Researcher: The target is a Rap1a immunity protein domain-containing protein from Pseudomonadota: MKQVIGAATGLLISCSLVIAQEPPPHPILTKEQFLSYSAGAIVAGMYCEKLELNGDFFAGYEYGTGISPSLDPYFRSEMKRLEKEAKGDLKSYCSLARLMFYKANKPKPLVAPLLIDKP

The starting antibody Fv, numbered sequentially along each chain, is: VH: QVQLVQSGAEVKKPGASVKVSCKASGYTFAYYYISWVRQAPGQGLEWMGWINTHSGNTNYAQKLQGRVTMTTDTSTSTAYMELRSLRSDDTAVYYCARIFSMSLPFLDLWGRGTLVTVSS VL: DIQMTQSPSSVSASVGDRVTITCRASQGDNFMLAWYQQKPGKAPKLLIYAASRLASGVPSRFSGSGSGTDFTLTISSLQPEDFATYYCQQEYNGVLTFGGGTKVEIK

Predicted structure:
């Protein structure tokens, strides 16, 4: 594997916990994991080429879970941590974020369809 | 069409109240917060507060605490902002706007604005 | 409360000029910065979100950059339709805060 995982290490913590299109809070997924995944996808949408945020999923997901990430200071700290990781090794970060969040992945993204193709 | 349609202009006297409506169409109203923003003539944008259209929970700008009430009617996909004890410096255009998401709290859809004039 | 310092308050420029507007937040670690364009008599329009992402339909001559406390909106080659007032905005703990605005005027 040519990609160094260092910059994307924070995204790997819960890769084994695959969440479908409407991931509610579950016993195996903490609120913090949900906030971290949301932050991770947003950072990928900020820095990764050809990827855009799936806004409809964010709004529906927040509605379904009742979680409002911007009201939680953990979300803000995760945004900061993950931006630093992305800037440290963008290629590895974007490859992992695509695996985890890209809607058109077959059969599905590993976590949730938080990213789509940029038009 | 995805849009926010606001009620018409109003003229009020000091001490009165005003209630501005904002009807959403073309999207799932309950999924998005609505924010209210006002702009006095020749001045910048001033955030007034937001409402969670599903729960009814609100967050008001500190300056307006006690004078503002934001509500919704989900059956008509309509948000309301009421400002009480009006003063002449409340003369402004009042906008409603949709918050894109609480993960990305920016205003991606705006109403045309409602002019409220408070005559002194 | 977060304060947003936007500069300059106005700029006179000609078609084709490069225009740069800055916004400084009182809090570091801000990622939720947006830029809005407002023409006279019209509602604001979202230009840029998450500091650097163009909103749908926004021309590529607009760009945003920055992180932490310092953010920049750049118009690479000013067009007649770009004469407007520009606002930055961020969110912190559920509070939305706008910059004071920058009016871009014909020289």
């Amino acid at each position: 594997m040519k990609q160094v995982i260092g910059a994307a290490t924070g995204l790997l913590i819960s890769c084994s916990l695959v969440i479908a299109q409407e991931p509610p809070p579950h016993p195996i997924l903490t609120k913090e994991q949900f906030l971290s995944y949301s932050a991770g996808a947003i950072v990928a949408g900020m820095y990764c080429e050809k990827l855009e945020l799936n806004g409809d999923f964010f709004a529906g997901y927040e509605y379904g879970t009742g979680i409002s990430p911007s009201l939680d200071p953990y979300f803000r700290s995760e945004m900061k941590r993950l931006e630093k990781e992305a800037k440290g090794d963008l290629k590895s970060y974007c490859s992992l974020a695509r695996l985890m969040f890209y809607k058109a992945n077959k059969p599905k993204p590993l976590v949730a369809p938080l990213l789509i193709d940029k038009p | 069409q995805v849009q926010l349609v606001q009620s018409g202009a109003e003229v009020k006297k000091p001490g009165a109240s005003v209630k501005v409506s904002c009807k959403a169409s073309g999207y799932t109203f309950a999924y998005y917060y609505i924010s209210w923003v006002r702009q006095a003539p020749g001045q910048g944008l001033e955030w007034m507060g937001w409402i969670n259209t599903h729960s009814g929970n609100t967050n008001y700008a500190q300056k307006l605490q006690g004078r503002v009430t934001m509500t919704t009617d989900t059956s008509t996909s309509t948000a309301y902002m009421e400002l009480r004890s009006l003063r002449s410096d409340d003369t402004a255009v009042y906008y409603c706007a949709r918050i894109f998401s609480m993960s990305l709290p920016f205003l991606d859809l705006w109403g045309r604005g409602t002019l409220v004039t408070v005559s002194s | 409360d977060i304060q947003m310092t936007q500069s300059p308050s106005s700029v006179s420029a000609s078609v084709g000029d490069r225009v740069t507007i800055t916004c400084r937040a009182s809090q570091g670690d801000n990622f939720m910065l947006a830029w809005y364009q407002q023409k006279p008599g019209k509602a604001p329009k979202l230009l840029i979100y998450a500091a650097s992402r163009l909103a749908s339909g926004v021309p590529s001559r607009f760009s945003g950059s920055g992180s932490g406390t310092d953010f920049t909106l750049t118009i690479s080659s000013l067009q007649p339709e770009d004469f407007a007032t520009y606002y930055c905005q961020q969110e912190y703990n559920g509070v939305l805060t706008f910059g004071g605005g920058t009016k871009v005027e014909i020289k």

Modeller: All structures and binding effects here are computed, not measured.

Researcher: What does VL Y92K in CDR-L3 do?

Modeller: It is predicted to bind far more weakly. The tyrosine lies against target R76, and with lysine the complex cannot be modelled reliably. Putting a positive charge beside arginine may contribute.

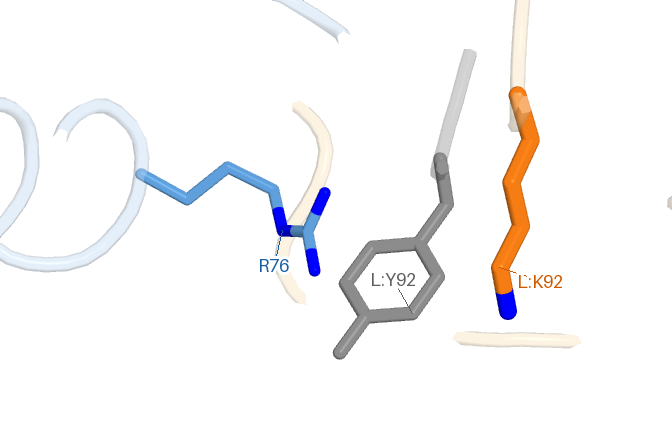
VL Y92K near target R76, with the old side chain gray, the new one orange and target residues blue. Dashes in these pictures mark polar contacts in a single prediction; the text counts only contacts that most of the models share.

Researcher: And the uncharged VL Y92L?

Modeller: Computed binding also drops sharply, again without a dependable structure. Charge cannot explain both results, so target R76 probably favors a flat aromatic neighbor.

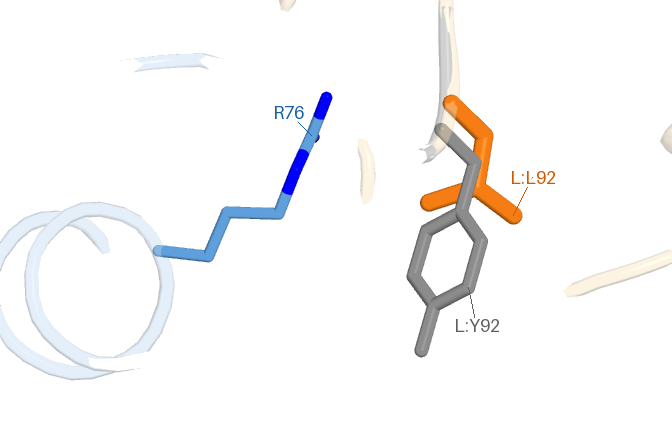
VL Y92L near target R76.

Researcher: What about VL E91A, next door?

Modeller: It is computed to be favorable and becomes the baseline. Glutamate forms a salt bridge with target R76, whereas alanine has no lasting target contact, so the contacts don't explain the gain.

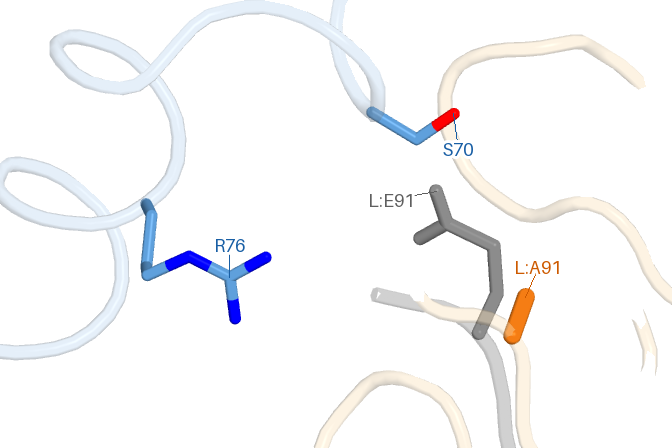
VL E91A with target S70 and R76.

Researcher: How does VH F100L + VL Y49T fare, in CDR-H3 and the framework?

Modeller: The pair is expected to reduce affinity greatly. VH F100 rests against target L53 and G55, while leucine only grazes G55 and A59. VL T49 loses the tyrosine's hydrogen bond to target E52. Both smaller side chains may fall short.

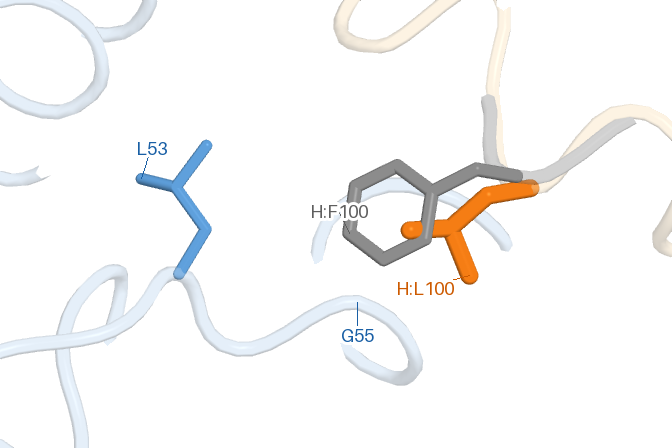
VH F100L with target L53 and G55.

Researcher: And VH A30D + VH S103R, in CDR-H1 and CDR-H3?

Modeller: They are predicted to destabilize the complex severely, leaving its geometry uncertain. In the baseline, VH A30 touches target Y63, and VH S103 sits against target F58 and P69 while hydrogen-bonding to E62. Arginine may be too bulky there, though the aspartate could also be responsible.

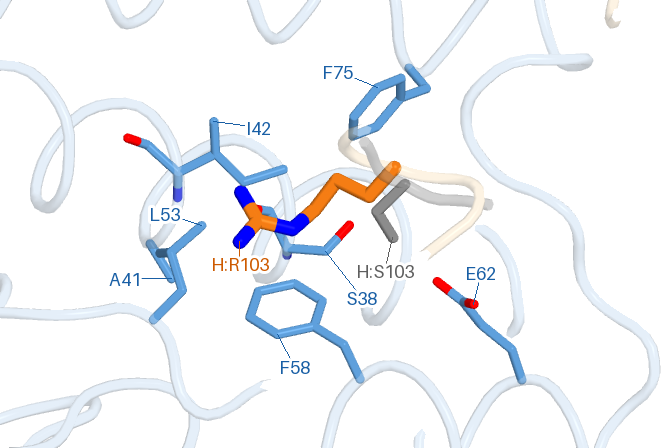
VH S103R laid onto the earlier design's pose, with target residues including I42, F58 and E62.

Researcher: What happens with VH F100W + VL A50Y, in CDR-H3 and CDR-L2?

Modeller: Computed binding goes up, and both join the baseline. Tryptophan gives up target L53 but keeps G55 and adds a hydrogen bond to D56, which phenylalanine cannot donate. VL Y50 covers target I42, M46 and L53, a hydrophobic patch where alanine reaches only M46. Either or both could account for the gain.

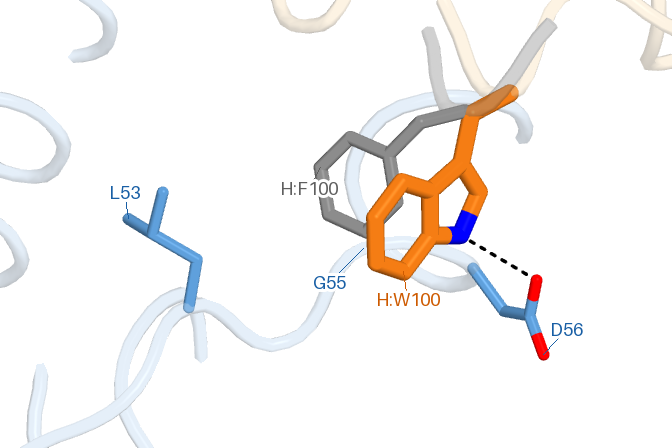
VH F100W with target L53, G55 and D56.

Researcher: What about VH Y31T + VL M32Y, in the first CDR of each chain?

Modeller: This design is predicted to bind much more weakly. Threonine keeps target Y63 but loses G60, and VL Y32 keeps target S70 but loses F75. The rigid ring may fit less well than flexible methionine, but the effects aren't separated.

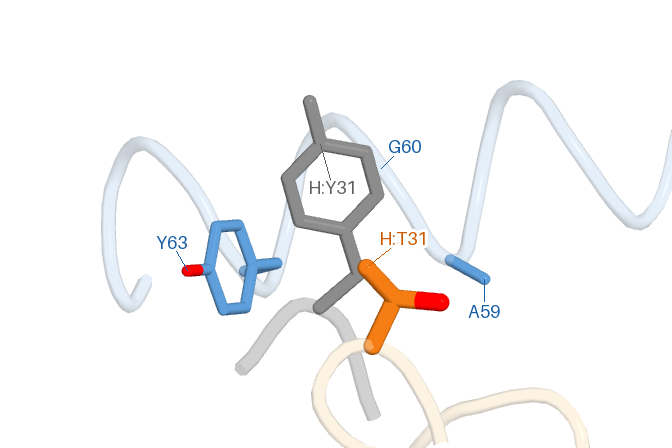
VH Y31T with target A59, G60 and Y63.

Researcher: And VH W100H + VL R53V, in CDR-H3 and CDR-L2?

Modeller: The combination is computed to be unfavorable. Histidine stays against target G55 without the hydrogen bond to D56. Valine still touches target G45 and M46 but lacks arginine's salt bridge to E52 and hydrogen bond to the G45 backbone. These polar losses plausibly explain the decline.

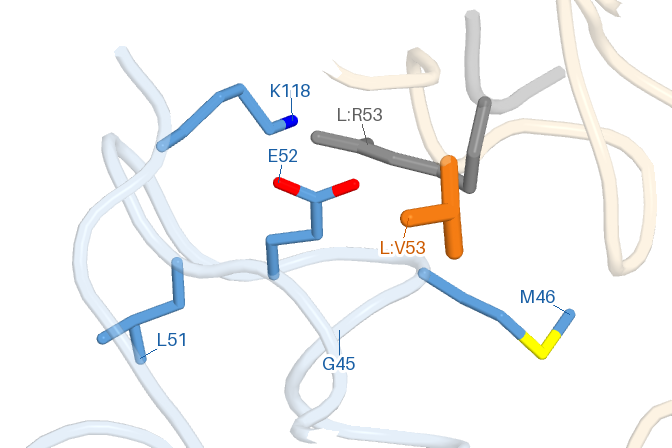
VL R53V with target G45, M46, L51, E52 and K118.

Researcher: How about VH M102D + VL F31I, in CDR-H3 and CDR-L1?

Modeller: Computed binding goes down steeply. Aspartate hydrogen-bonds to target S70, but loses methionine's contact with L71 and brings negative charge near E62. Isoleucine retains target M46 and M79 but misses K80 and E83, which the phenylalanine reaches. Repulsion and lost coverage may both matter.

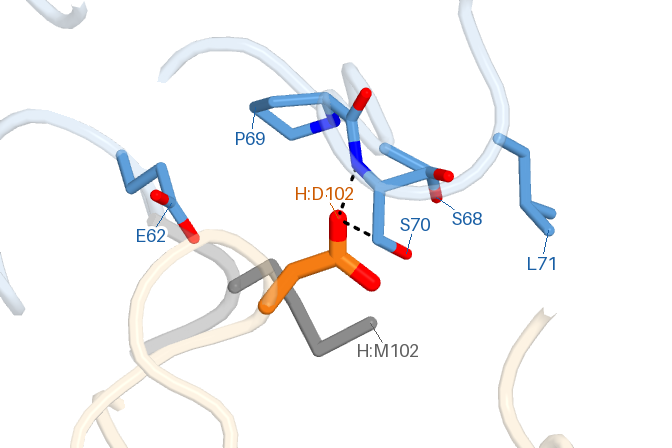
VH M102D with target E62, S68, P69, S70 and L71.

Researcher: What does VH S101A do in CDR-H3?

Modeller: It is expected to reduce affinity drastically, and no trustworthy binding mode emerges. Serine nestles against target F58 and A59 and hydrogen-bonds to E62. Alanine lacks only the hydroxyl, suggesting that this group helps anchor the loop.

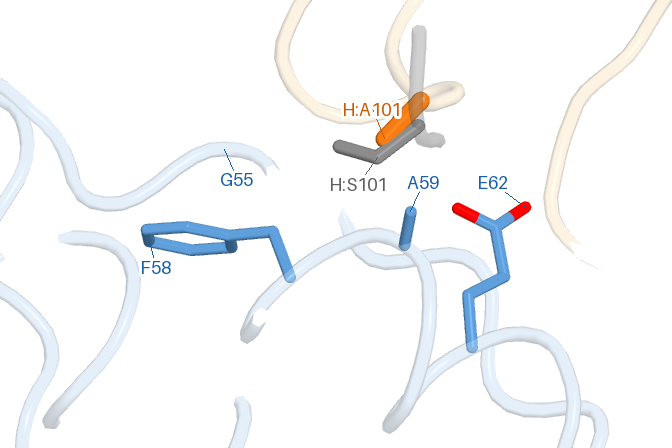
VH S101A with target G55, F58, A59 and E62.

Researcher: And VH S103Y?

Modeller: It is computed to be strongly unfavorable. Tyrosine reaches beyond target F58 to F34, L35, S38 and F75 and hydrogen-bonds to the I67 backbone, but serine's hydrogen bonds to E62 disappear. VH Y33 also loses its bond to target S68. Despite its wider contacts, the ring probably disturbs a close fit.

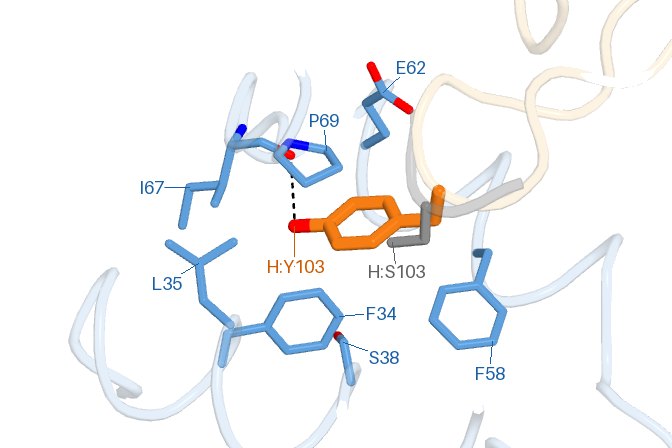
VH S103Y with target residues including F34, L35, F58, E62 and I67.

Researcher: What about VH S101A + VL Y50F?

Modeller: Predicted binding is far weaker, with no reliable placement on the target. VH S101A does this alone, so we cannot tell whether phenylalanine could replace tyrosine against target I42, M46 and L53.

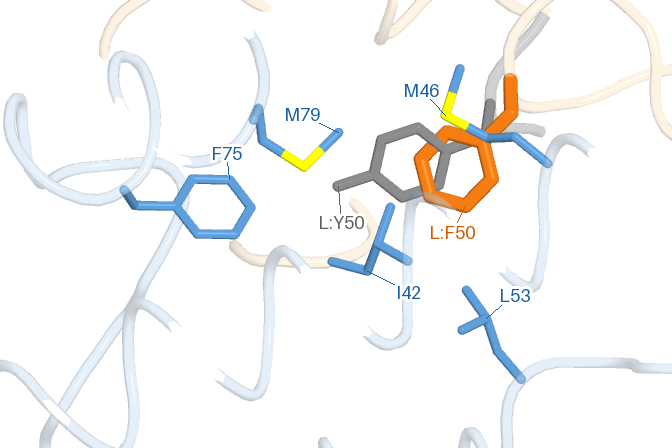
VL Y50F with target I42, M46, L53, F75 and M79.

Researcher: How does VL R53K fare?

Modeller: Computed binding is essentially unchanged, so the baseline stays. Lysine loses target M46 and adds a hydrogen bond to the L51 backbone. It preserves the G45 hydrogen bond, the E52 salt bridge and the like charge near K118, so either cation seems to serve.

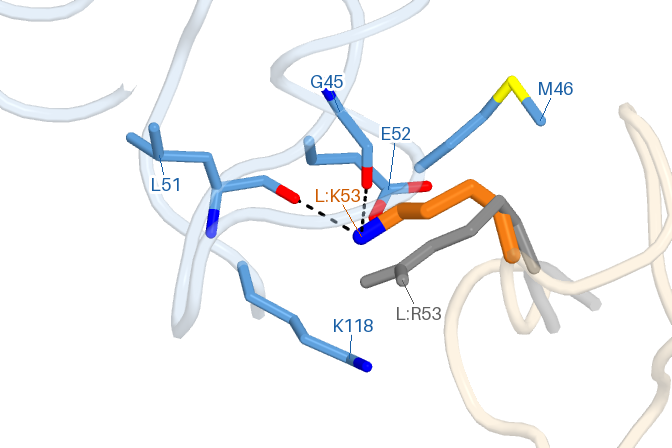
VL R53K with target G45, M46, L51, E52 and K118.

Researcher: And VH S101T, which keeps a hydroxyl?

Modeller: It is predicted to destabilize the complex considerably. Threonine still touches target F58 but loses A59 and the hydrogen bond to E62. Its extra methyl may keep the hydroxyl from lining up.

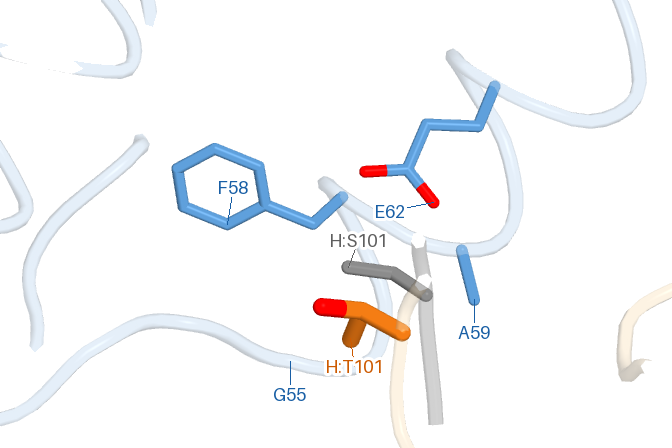
VH S101T with target G55, F58, A59 and E62.

Researcher: What happens with VH M102L + VL N93E, in the third CDR of each chain?

Modeller: Expected affinity falls sharply, and the arrangement becomes uncertain. VH M102 lies against target S68 and L71, its backbone hydrogen-bonding to E62 and S70, while VL N93 hydrogen-bonds to target R76. Branched leucine might fit poorly, and any attraction between glutamate and R76 appears insufficient.

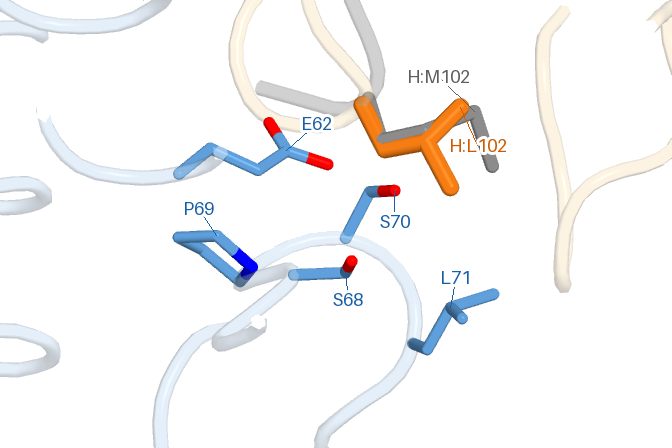
VH M102L with target E62, S68, P69, S70 and L71.

Researcher: And VH Y31Q + VH S103L?

Modeller: They are predicted to bind far more weakly, without a credible structure. The mutations remove the ring lying against target G60 and Y63 and a hydroxyl bonded to E62. This fits a need for serine at VH 103, though it doesn't isolate it.

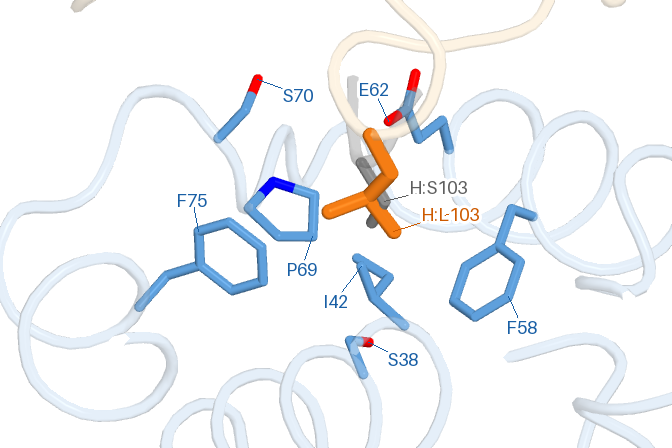
VH S103L with target residues including F58, E62, P69 and F75.

Researcher: What about VL R53K + VL A91D?

Modeller: This step is expected to enhance affinity and becomes the baseline. Lysine retains the bonds to target G45 and E52. Aspartate brushes target S70, where alanine has no stable contact, and does not restore the original R76 salt bridge. Elsewhere, VH H54 gains a hydrogen bond to target Y63, and VL Y50 reaches target M79. Since VL R53K alone is neutral, the gain points to aspartate, perhaps together with lysine, though its faint contact explains little.

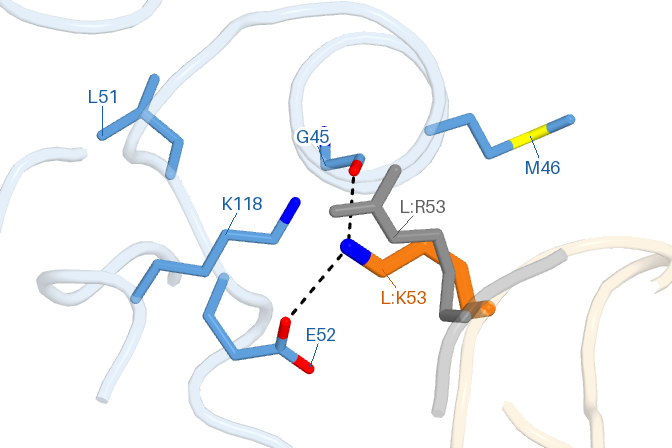
VL R53K with target G45, M46, L51, E52 and K118.

Researcher: Which design is best overall?

Modeller: This one, predicted to bind far more tightly than the start. It carries VH F100W + VL A50Y + VL R53K + VL E91D: VH: QVQLVQSGAEVKKPGASVKVSCKASGYTFAYYYISWVRQAPGQGLEWMGWINTHSGNTNYAQKLQGRVTMTTDTSTSTAYMELRSLRSDDTAVYYCARIWSMSLPFLDLWGRGTLVTVSS VL: DIQMTQSPSSVSASVGDRVTITCRASQGDNFMLAWYQQKPGKAPKLLIYYASKLASGVPSRFSGSGSGTDFTLTISSLQPEDFATYYCQQDYNGVLTFGGGTKVEIK

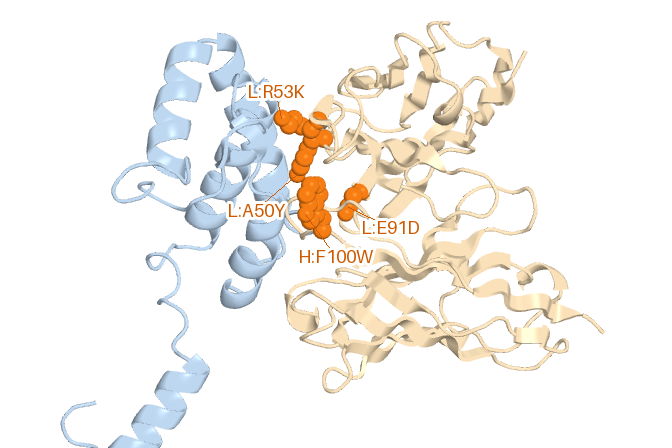
The whole final complex, with the target pale blue, the binder pale orange and side chains differing from the start as orange spheres.

Researcher: What does this target want from a binder?

Modeller: The predictions favor a closely fitted CDR-H3, with small serines at VH 101 and 103 hydrogen-bonding to target E62, and VH M102 lying along target S68 and L71. They favor an aromatic at VL 92 against target R76, and arginine or lysine at VL 53 beside target E52. At VL 91, alanine or aspartate is preferred to glutamate.

Evidence from paired mutations also supports broad rings: VH W100 at target G55 and D56, VL Y50 over target I42 and M46, VH Y31 at target G60 and Y63, and VL F31 across target M79 and K80.

The predictions argue against shrinking those rings, enlarging the serines or removing their hydroxyls, and probably against an acid near target E62. Extra contacts appear to be of little use when they displace the hydrogen bonds to that glutamate.